# Redesigning a nanobody against a MutT/nudix family protein

The target is a MutT/nudix family protein from Symbiobacterium thermophilum.

Target sequence: MTPPDEPALRETRIGAYGICICDDRILVVRKAKGPYKGLYDLPGGGVEFGESPTETVAREFLEEAGVAVEVKELVGSFSLVSVFPADSGTHLVELHHLGFLYRVNLAAPAPIKEDPDGRDSLGSVWLPLRDASPDKLSPLAREGLQCISSQGSGISLRRRAQ

Starting nanobody, numbered sequentially along the chain: QVQLVESGGGLVQAGGSLRLSCAASESISNDFMLGWFRQAPGPEREFVATIMWIGGDTYYRNSVKGRFTISRDNAKNTVYLQMNNMKPEDTAVYYCAAYNPVYPSENPKLSYWGQGTQVTVSS

Computed backbone of the complex, before any changes:
């Protein structure tokens, strides 16, 4: 016998994210809060009203990493449900996160936005691909790298989407 | 199917301690979260504490921080909740759960729940 289901806040969010690889490093951002705090995520975010997904990616790279990008081909889509404790500590949240994954290139060589004080909620880093193990990556970043690996990029991760 | 069995519930005086155990029937995937939820009379079950299987990060409801500690013993497929300085408002049925925190939307949510164990804190 299973107990009654817990109440859950169910939400759907549509996002767009970019995979920017240069010199065997991937441009990622650190999660400052939420269920994936401390993990590396792809730059990107929610698609705003009236925005195309490619405009979302370009905007978010500038905001989160401080760099202008050329958004290239769509490399995949994702549809994930994340289950995490609400900030109130009273129930679980079910977030259905779906969206688009693009390959992106830097528009020009540029330094990325980092948090030199160590207290900024967001910061970016060039993470060597050899160091991009699943335990360091958000679920979305794992999905993105699997998309690249399945396209024969030569990148191999120990975990795959099922 | 993973089965979860809670033990360690009972009656305790305010200020006392109890330790709950939750034994899993088989190894739990590294991608699962394990945790404790509780239900006082009413329809809603509330989050108490969870631990990520990978990395071991812990999360607590605010009202139990500093009093309760969640831990695990991977060799015994067991998760524990040490409850100290208990208060009458901690009275509830406590449920152990294991669930996949992220899954492709085309897959079913996987969650396993124990039968529950009663904890009663008297004044």
């Amino acid at each position: 016998m299973t107990p009654p289901d817990e109440p859950a806040l169910r939400e759907t969010r549509i996002g767009a994210y970019g995979i920017c690889i240069c010199d065997d490093r991937i441009l990622v951002v650190r999660k400052a809060k939420g269920p994936y705090k401390g993990l590396y995520d792809l730059p990107g975010g929610g698609v705003e009203f009236g925005e195309s997904p490619t405009e979302t990616v370009a905007r978010e790279f500038l905001e989160e990493a401080g760099v202008a990008v050329e958004v290239k081909e769509l490399v995949g889509s994702f549809s994930l449900v994340s289950v995490f404790p609400a900030d109130s500590g009273t129930h679980l949240v079910e977030l259905h996160h779906l969206g688009f994954l693009y390959r992106v290139n830097l528009a020009a060589p540029a330094p990325i936005k980092e948090d030199p004080d160590g207290r900024d909620s967001l910061g970016s880093v060039w993470l060597p691909l050899r160091d991009a193990s699943p335990d360091k990556l958000s679920p979305l970043a794992r999905e993105g790298l699997q998309c690249i690996s399945s396209q024969g990029s030569g990148i191999s991760l120990r975990r795959r989407a099922q | 199917q993973v089965q979860l069995v809670e033990s360690g519930g009972g009656l305790v005086q305010a200020g006392g301690s109890l330790r709950l155990s939750c034994a899993a029937s088989e190894s739990i995937s590294n991608d699962f979260m394990l945790g404790w939820f509780r239900q006082a009379p009413g329809p809603e079950r509330e989050f108490v504490a969870t631990i990520m299987w990978i990395g071991g990060d812990t999360y607590y409801r605010n009202s139990v921080k500093g009093r309760f500690t969640i831990s695990r013993d991977n060799a015994k497929n067991t998760v524990y909740l040490q409850m100290n300085n208990m208060k009458p408002e901690d009275t509830a049925v406590y449920y152990c759960a294991a669930y996949n925190p992220v899954y492709p939307s085309e897959n079913p949510k996987l969650s396993y729940w124990g039968q529950g164990t009663q904890v009663t804190v008297s004044s």

All structures and outcomes here are computed predictions, and none has been checked by experiment.

## I54L

The binder's I54, in CDR2, only grazes target D135. What happens when leucine moves the branch of this side chain one carbon outward?

Result: The prediction is essentially unchanged, and the starting nanobody remains the current lead. L54 has no consistent contact with the target, and there was probably little to lose here.

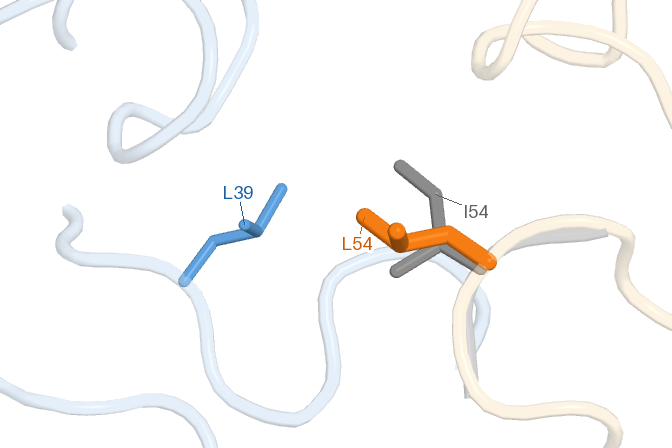
I54L near target L39, with the old binder laid onto the new pose, the old side chain gray, the new one orange and the target blue. Here and below, any dashes link polar atoms that lie close in one sampled model; the text goes by what most predictions agree on, which may be fewer bonds.

## P104R

In CDR3, the binder's P104 brushes target S79 and L80. How does a long, positively charged arginine fare in its place?

Result: This design comes out level, so proline stays. R104 forms a salt bridge with target E143 and a hydrogen bond to target Q146. Such exposed interactions may only just repay the cost of shedding water and ordering a flexible side chain.

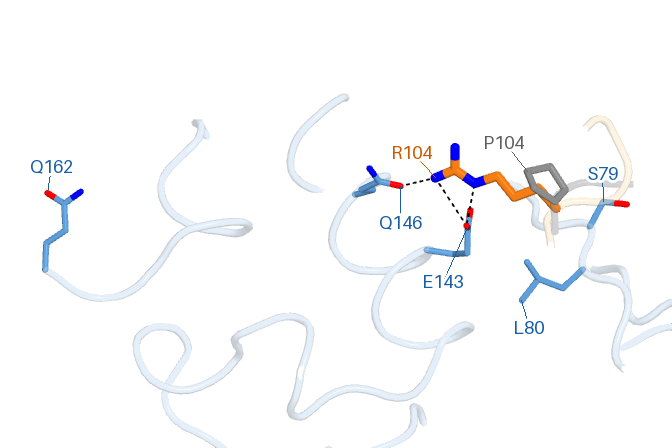
P104R with target S79, L80, E143 and Q146.

## P104V/E106L

Like P104, the binder's E106 makes only glancing contact with target S79. What if both become branched hydrophobic residues?

Result: The predicted loss is large, and the pair is dropped. The binder can no longer be placed reliably on the target, so there are no contacts to interpret. Losing proline's rigidity and glutamate's charge together may unsettle CDR3, but neither substitution can be blamed alone.

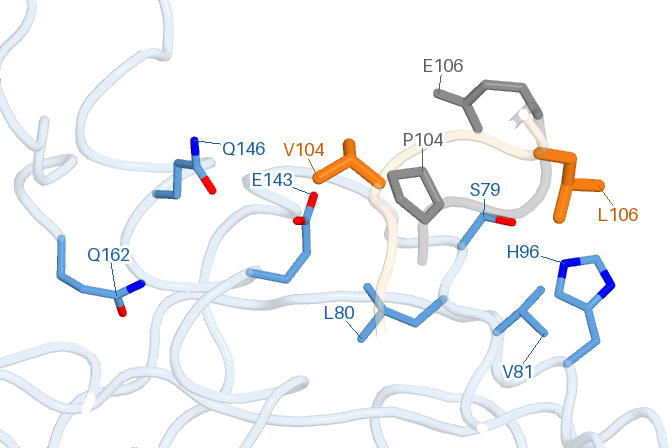
P104V/E106L with target residues including S79, L80, V81 and H96.

## S105N

The binder's S105 hydrogen-bonds to target S79 through both backbone and side chain, and rests against target S79 and H96. How does asparagine, also polar but larger, compare?

Result: It comes out far behind in the prediction, and serine is kept. No trustworthy pose emerges. With the backbones so close, there is plausibly room for a short hydroxyl but not for a longer amide.

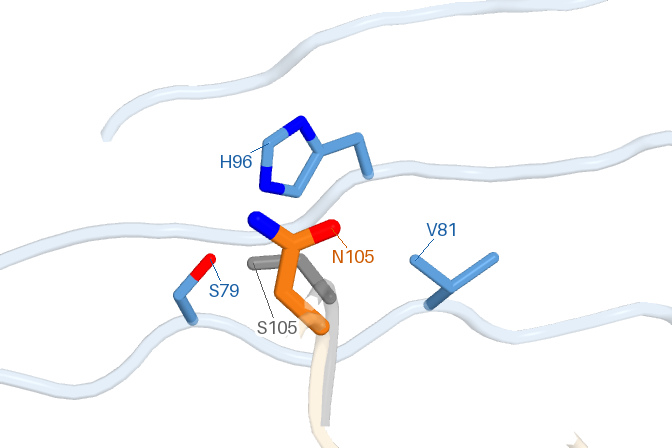
S105N with target S79, V81 and H96.

## Y99W

The binder's Y99, in CDR3, lies against target V83. What does the larger ring system of tryptophan do here?

Result: The modelled interface improves, and this design becomes the current lead. W99 still meets target V83, now hydrogen-bonds to its backbone, and also reaches target L92. Indole offers a broad hydrophobic face together with an NH donor, which probably explains the fit. Elsewhere, binder R45 gains contact with target P4, while binder F47 leaves target P85 and binder K109 loses its salt bridge to target E94.

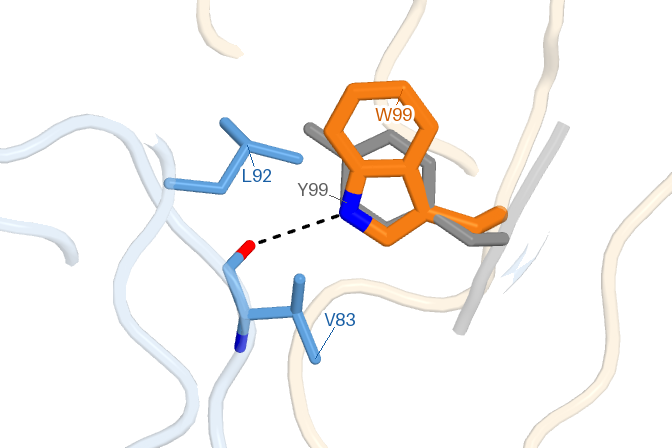
Y99W with target V83 and L92.

## G55N/V102T

The binder's G55, in CDR2, has no regular partner, while its V102, in CDR3, sits among target Y36, L80, S82 and P139. What follows when both acquire polar groups?

Result: The modelled interaction gets much stronger, making this the current lead. N55 hydrogen-bonds to the target backbone at P35 and K37. T102, similar to valine in shape, stays against target Y36, L80 and P139 and adds a hydrogen bond to S82, apparently suiting a partly polar patch.

The pose also shifts. Binder M33 meets target P35, and framework R45 gains a hydrogen bond to the backbone of target P3 and a salt bridge to target D5, although binder W99 loses its packing against target V83. Either substitution, or both, could be responsible.

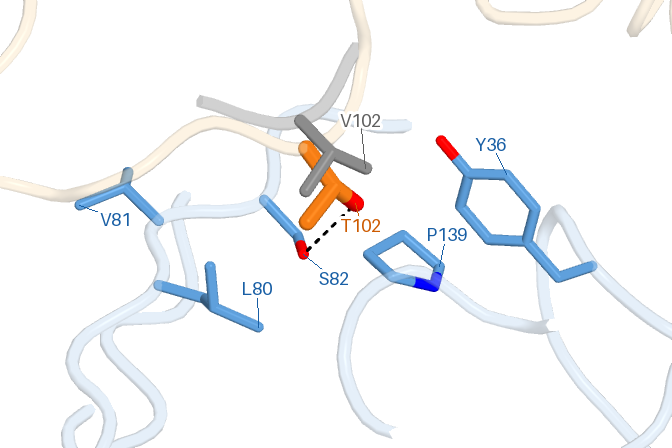
V102T with target Y36, L80, V81, S82 and P139.

## T50S/S111G

The binder's T50, in CDR2, leans on target P85, and its S111, in CDR3, has no lasting contact. What is the effect of trimming both?

Result: The modelled interface deteriorates, so neither substitution is kept. S50 hardly reaches target P85, G111 merely skims target T2 and P3, and binder F47 loses target G89 and H91. Threonine's methyl group may supply useful packing, though added flexibility from glycine could also matter.

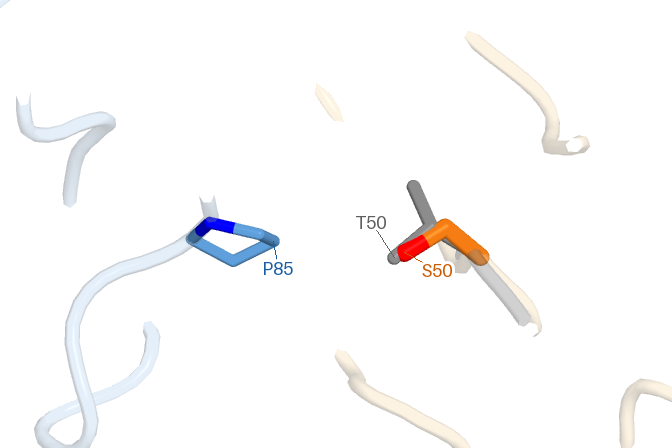
T50S beside target P85.

## N55L/S105L

Binder N55 hydrogen-bonds to the backbone of target P35 and K37, and binder S105 to target S79. How does the design fare with leucine at both positions?

Result: A large predicted loss leaves the current lead in place. The pose moves, L55 has no stable contact, and L105 lies against target V83, its bonds to S79 gone. Leucine's side chain cannot hydrogen-bond, and the earlier S105N result makes crowding at 105 a reasonable suspect, without clearing N55L.

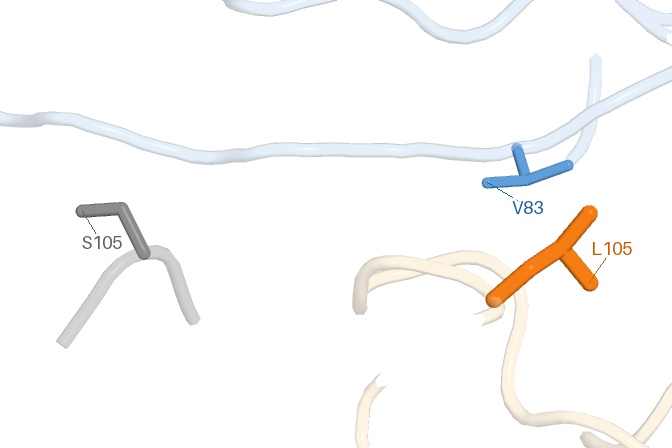
S105L with target V83, the old binder laid onto the new pose.

## E106N

The binder's E106 just reaches target S79. Does exchanging its negative charge for a shorter, neutral amide matter?

Result: The modelled interaction holds steady, and the substitution is not adopted. N106 has no persistent target contact, which suggests that the charge here contributes little.

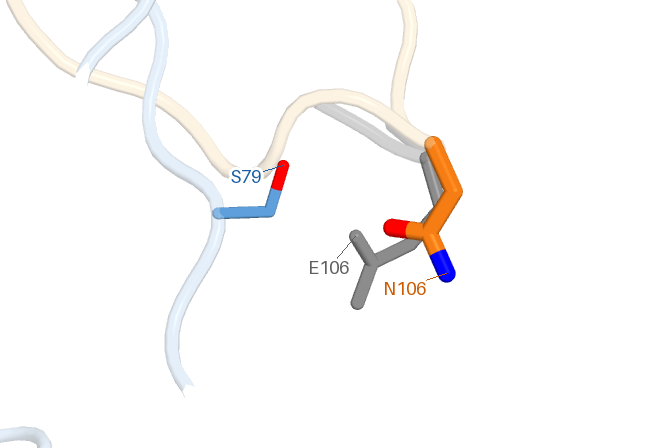
E106N near target S79.

## N55G/P101A

Binder N55 bonds to the backbone of target P35 and K37. Binder P101 touches target Y36 and shares a backbone hydrogen bond with target V83. What if 55 returns to glycine while 101 becomes alanine?

Result: This design comes out behind in the prediction and is set aside. G55 loses the hydrogen bonds, while A101 keeps the backbone bond but leaves target Y36. Binder F47 also loses target P85 and G89. Fewer contacts or looser loops could be the cause, and the two substitutions cannot be separated here.

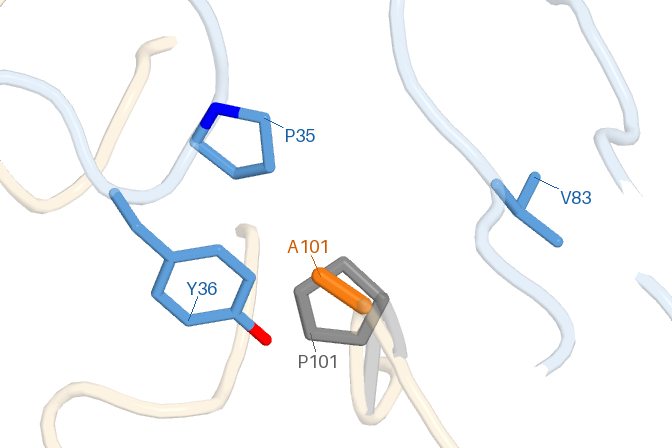
P101A with target P35, Y36 and V83.

## N55Q/Y59Q

Near N55 and its bonds to target P35 and K37, the binder's Y59 hydrogen-bonds to the backbone of target G34 and rests on target P85. What does glutamine do at both positions?

Result: There is no clear predicted gain or loss, and the current lead stands. Q55 only brushes target P35 and L39, while Q59 keeps target P85 but not the bond to G34. A new hydrogen bond from binder T102 to target Y36 may compensate. The bonds made by N55 therefore seem dispensable, at least in this setting.

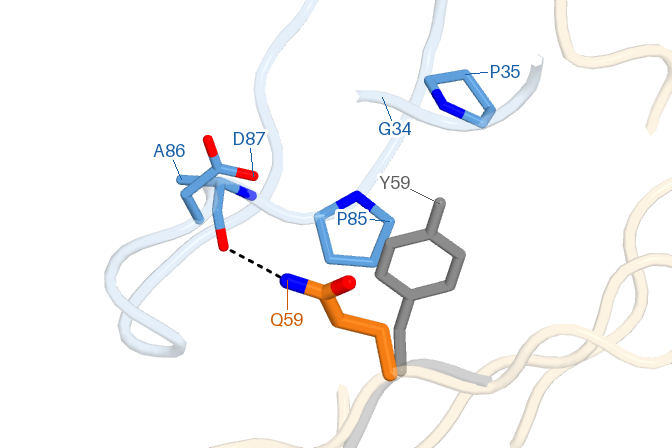
Y59Q with target G34, P35, P85, A86 and D87.

## D57N

The binder's D57, in CDR2, forms a salt bridge with target K37. What happens when asparagine keeps the shape but removes the charge?

Result: The prediction hardly moves, so D57N is not carried forward. N57 only grazes target G34, P35 and K37, and binder T102 again bonds to target Y36. The salt bridge seems to offer little net benefit, perhaps because water competes for both charges.

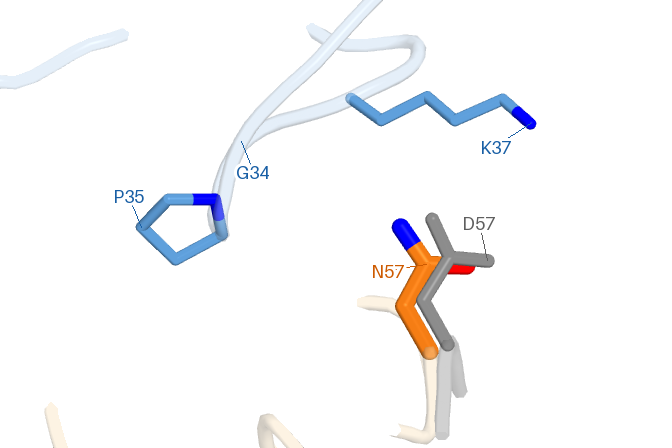
D57N with target G34, P35 and K37.

## D57V/P101A

Binder D57 pairs with target K37, and binder P101 contacts target Y36 and the backbone of V83. How does valine at 57 combine with alanine at 101?

Result: The pair comes out ahead in the prediction and becomes the current lead. V57 makes only faint contact with target G34, P35 and K37, and A101 retains just the backbone bond, so the direct contacts do not explain the gain.

Neighbouring adjustments may contribute: binder M33 moves from target P35 to F84, binder W99 regains its packing against target V83, and binder T102 bonds to target Y36, although binder Y59 loses its bond to target G34. P101A has now appeared in both a predicted loss and a predicted gain, and its own effect is unresolved.

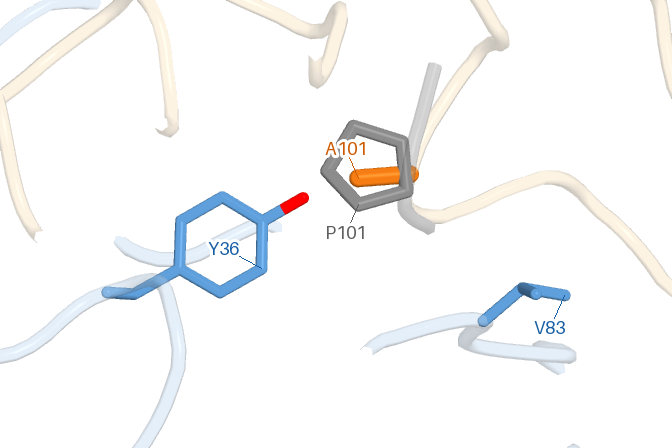
P101A with target Y36 and V83.

## Y59N/S105T

Binder Y59 now simply rests on target P85, while binder S105 bonds to target S79 and touches H96. What comes of shrinking the first to asparagine and adding a methyl group to the second?

Result: The modelled interface is about as good as before, and the current lead is retained. N59 still meets target P85, and T105 reproduces serine's contacts. Unlike asparagine or leucine, threonine keeps a hydroxyl close to the backbone, which is probably what position 105 needs.

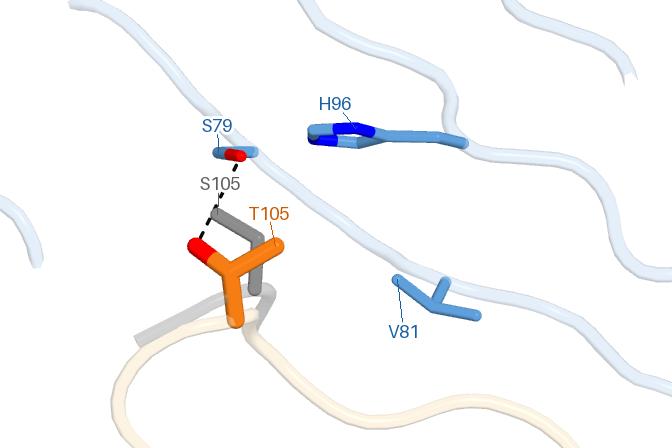
S105T with target S79, V81 and H96.

## D31Y/M52K

The binder's D31, in CDR1, forms a salt bridge with target R142, and its M52, in CDR2, nestles against target P35 and Y36. What if the first becomes aromatic and the second charged?

Result: The modelled interaction gets weaker, and the pair is discarded. Y31 lies against target R142 without a salt bridge, while K52 trades methionine's packing for a hydrogen bond to the backbone of target P35. Binder N55 loses its own bond to that residue. Lysine may be poorly suited to the rings of target P35 and Y36, but the lost charge pair could matter as much.

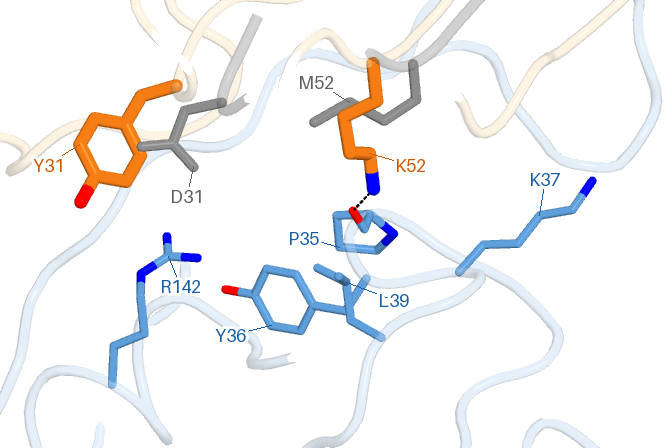
D31Y/M52K with target P35, Y36, K37, L39 and R142.

## The final design and what the target favors

The best design overall carries G55N/D57V/Y99W/P101A/V102T and comes out far ahead of the starting nanobody in the prediction, with a confidently modelled interface.

Final sequence: QVQLVESGGGLVQAGGSLRLSCAASESISNDFMLGWFRQAPGPEREFVATIMWINGVTYYRNSVKGRFTISRDNAKNTVYLQMNNMKPEDTAVYYCAAWNATYPSENPKLSYWGQGTQVTVSS

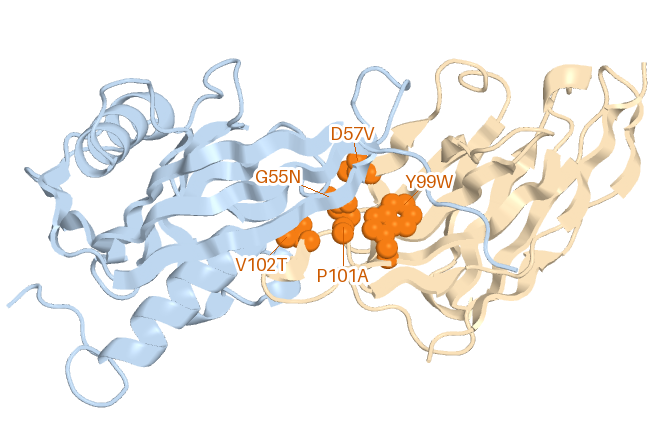
The whole final complex, with the target pale blue, the binder pale orange and the side chains that differ from the start as orange spheres.

The predictions favor a CDR3 whose backbone at 101, 103 and 105 pairs with the target strand at V83, V81 and S79. Along this loop they prefer tryptophan at 99, the only substitution to give a predicted gain alone, and a small hydroxyl side chain at 105. Threonine at 102, introduced together with asparagine at 55, appears to suit the mixed surface of target Y36, L80, S82 and P139.

Around this core, the favored binder keeps an acidic D31 facing target R142, a hydrophobic M52 against target P35 and Y36, T50 against target P85, and an amide at 55. It also combines valine at 57 with alanine at 101. All of these surrounding preferences rest on paired substitutions. Framework F37, R45 and F47 extend the modelled contact to the target's N-terminus and its stretch from P85 to L92.

The predictions argue against asparagine or leucine at binder position 105, against valine at 104 combined with leucine at 106, and against trimming 50 and 111 together. They also give little reason to pursue salt bridges for their own sake, since adding one at 104 or removing one with D57N leaves the modelled interaction much the same.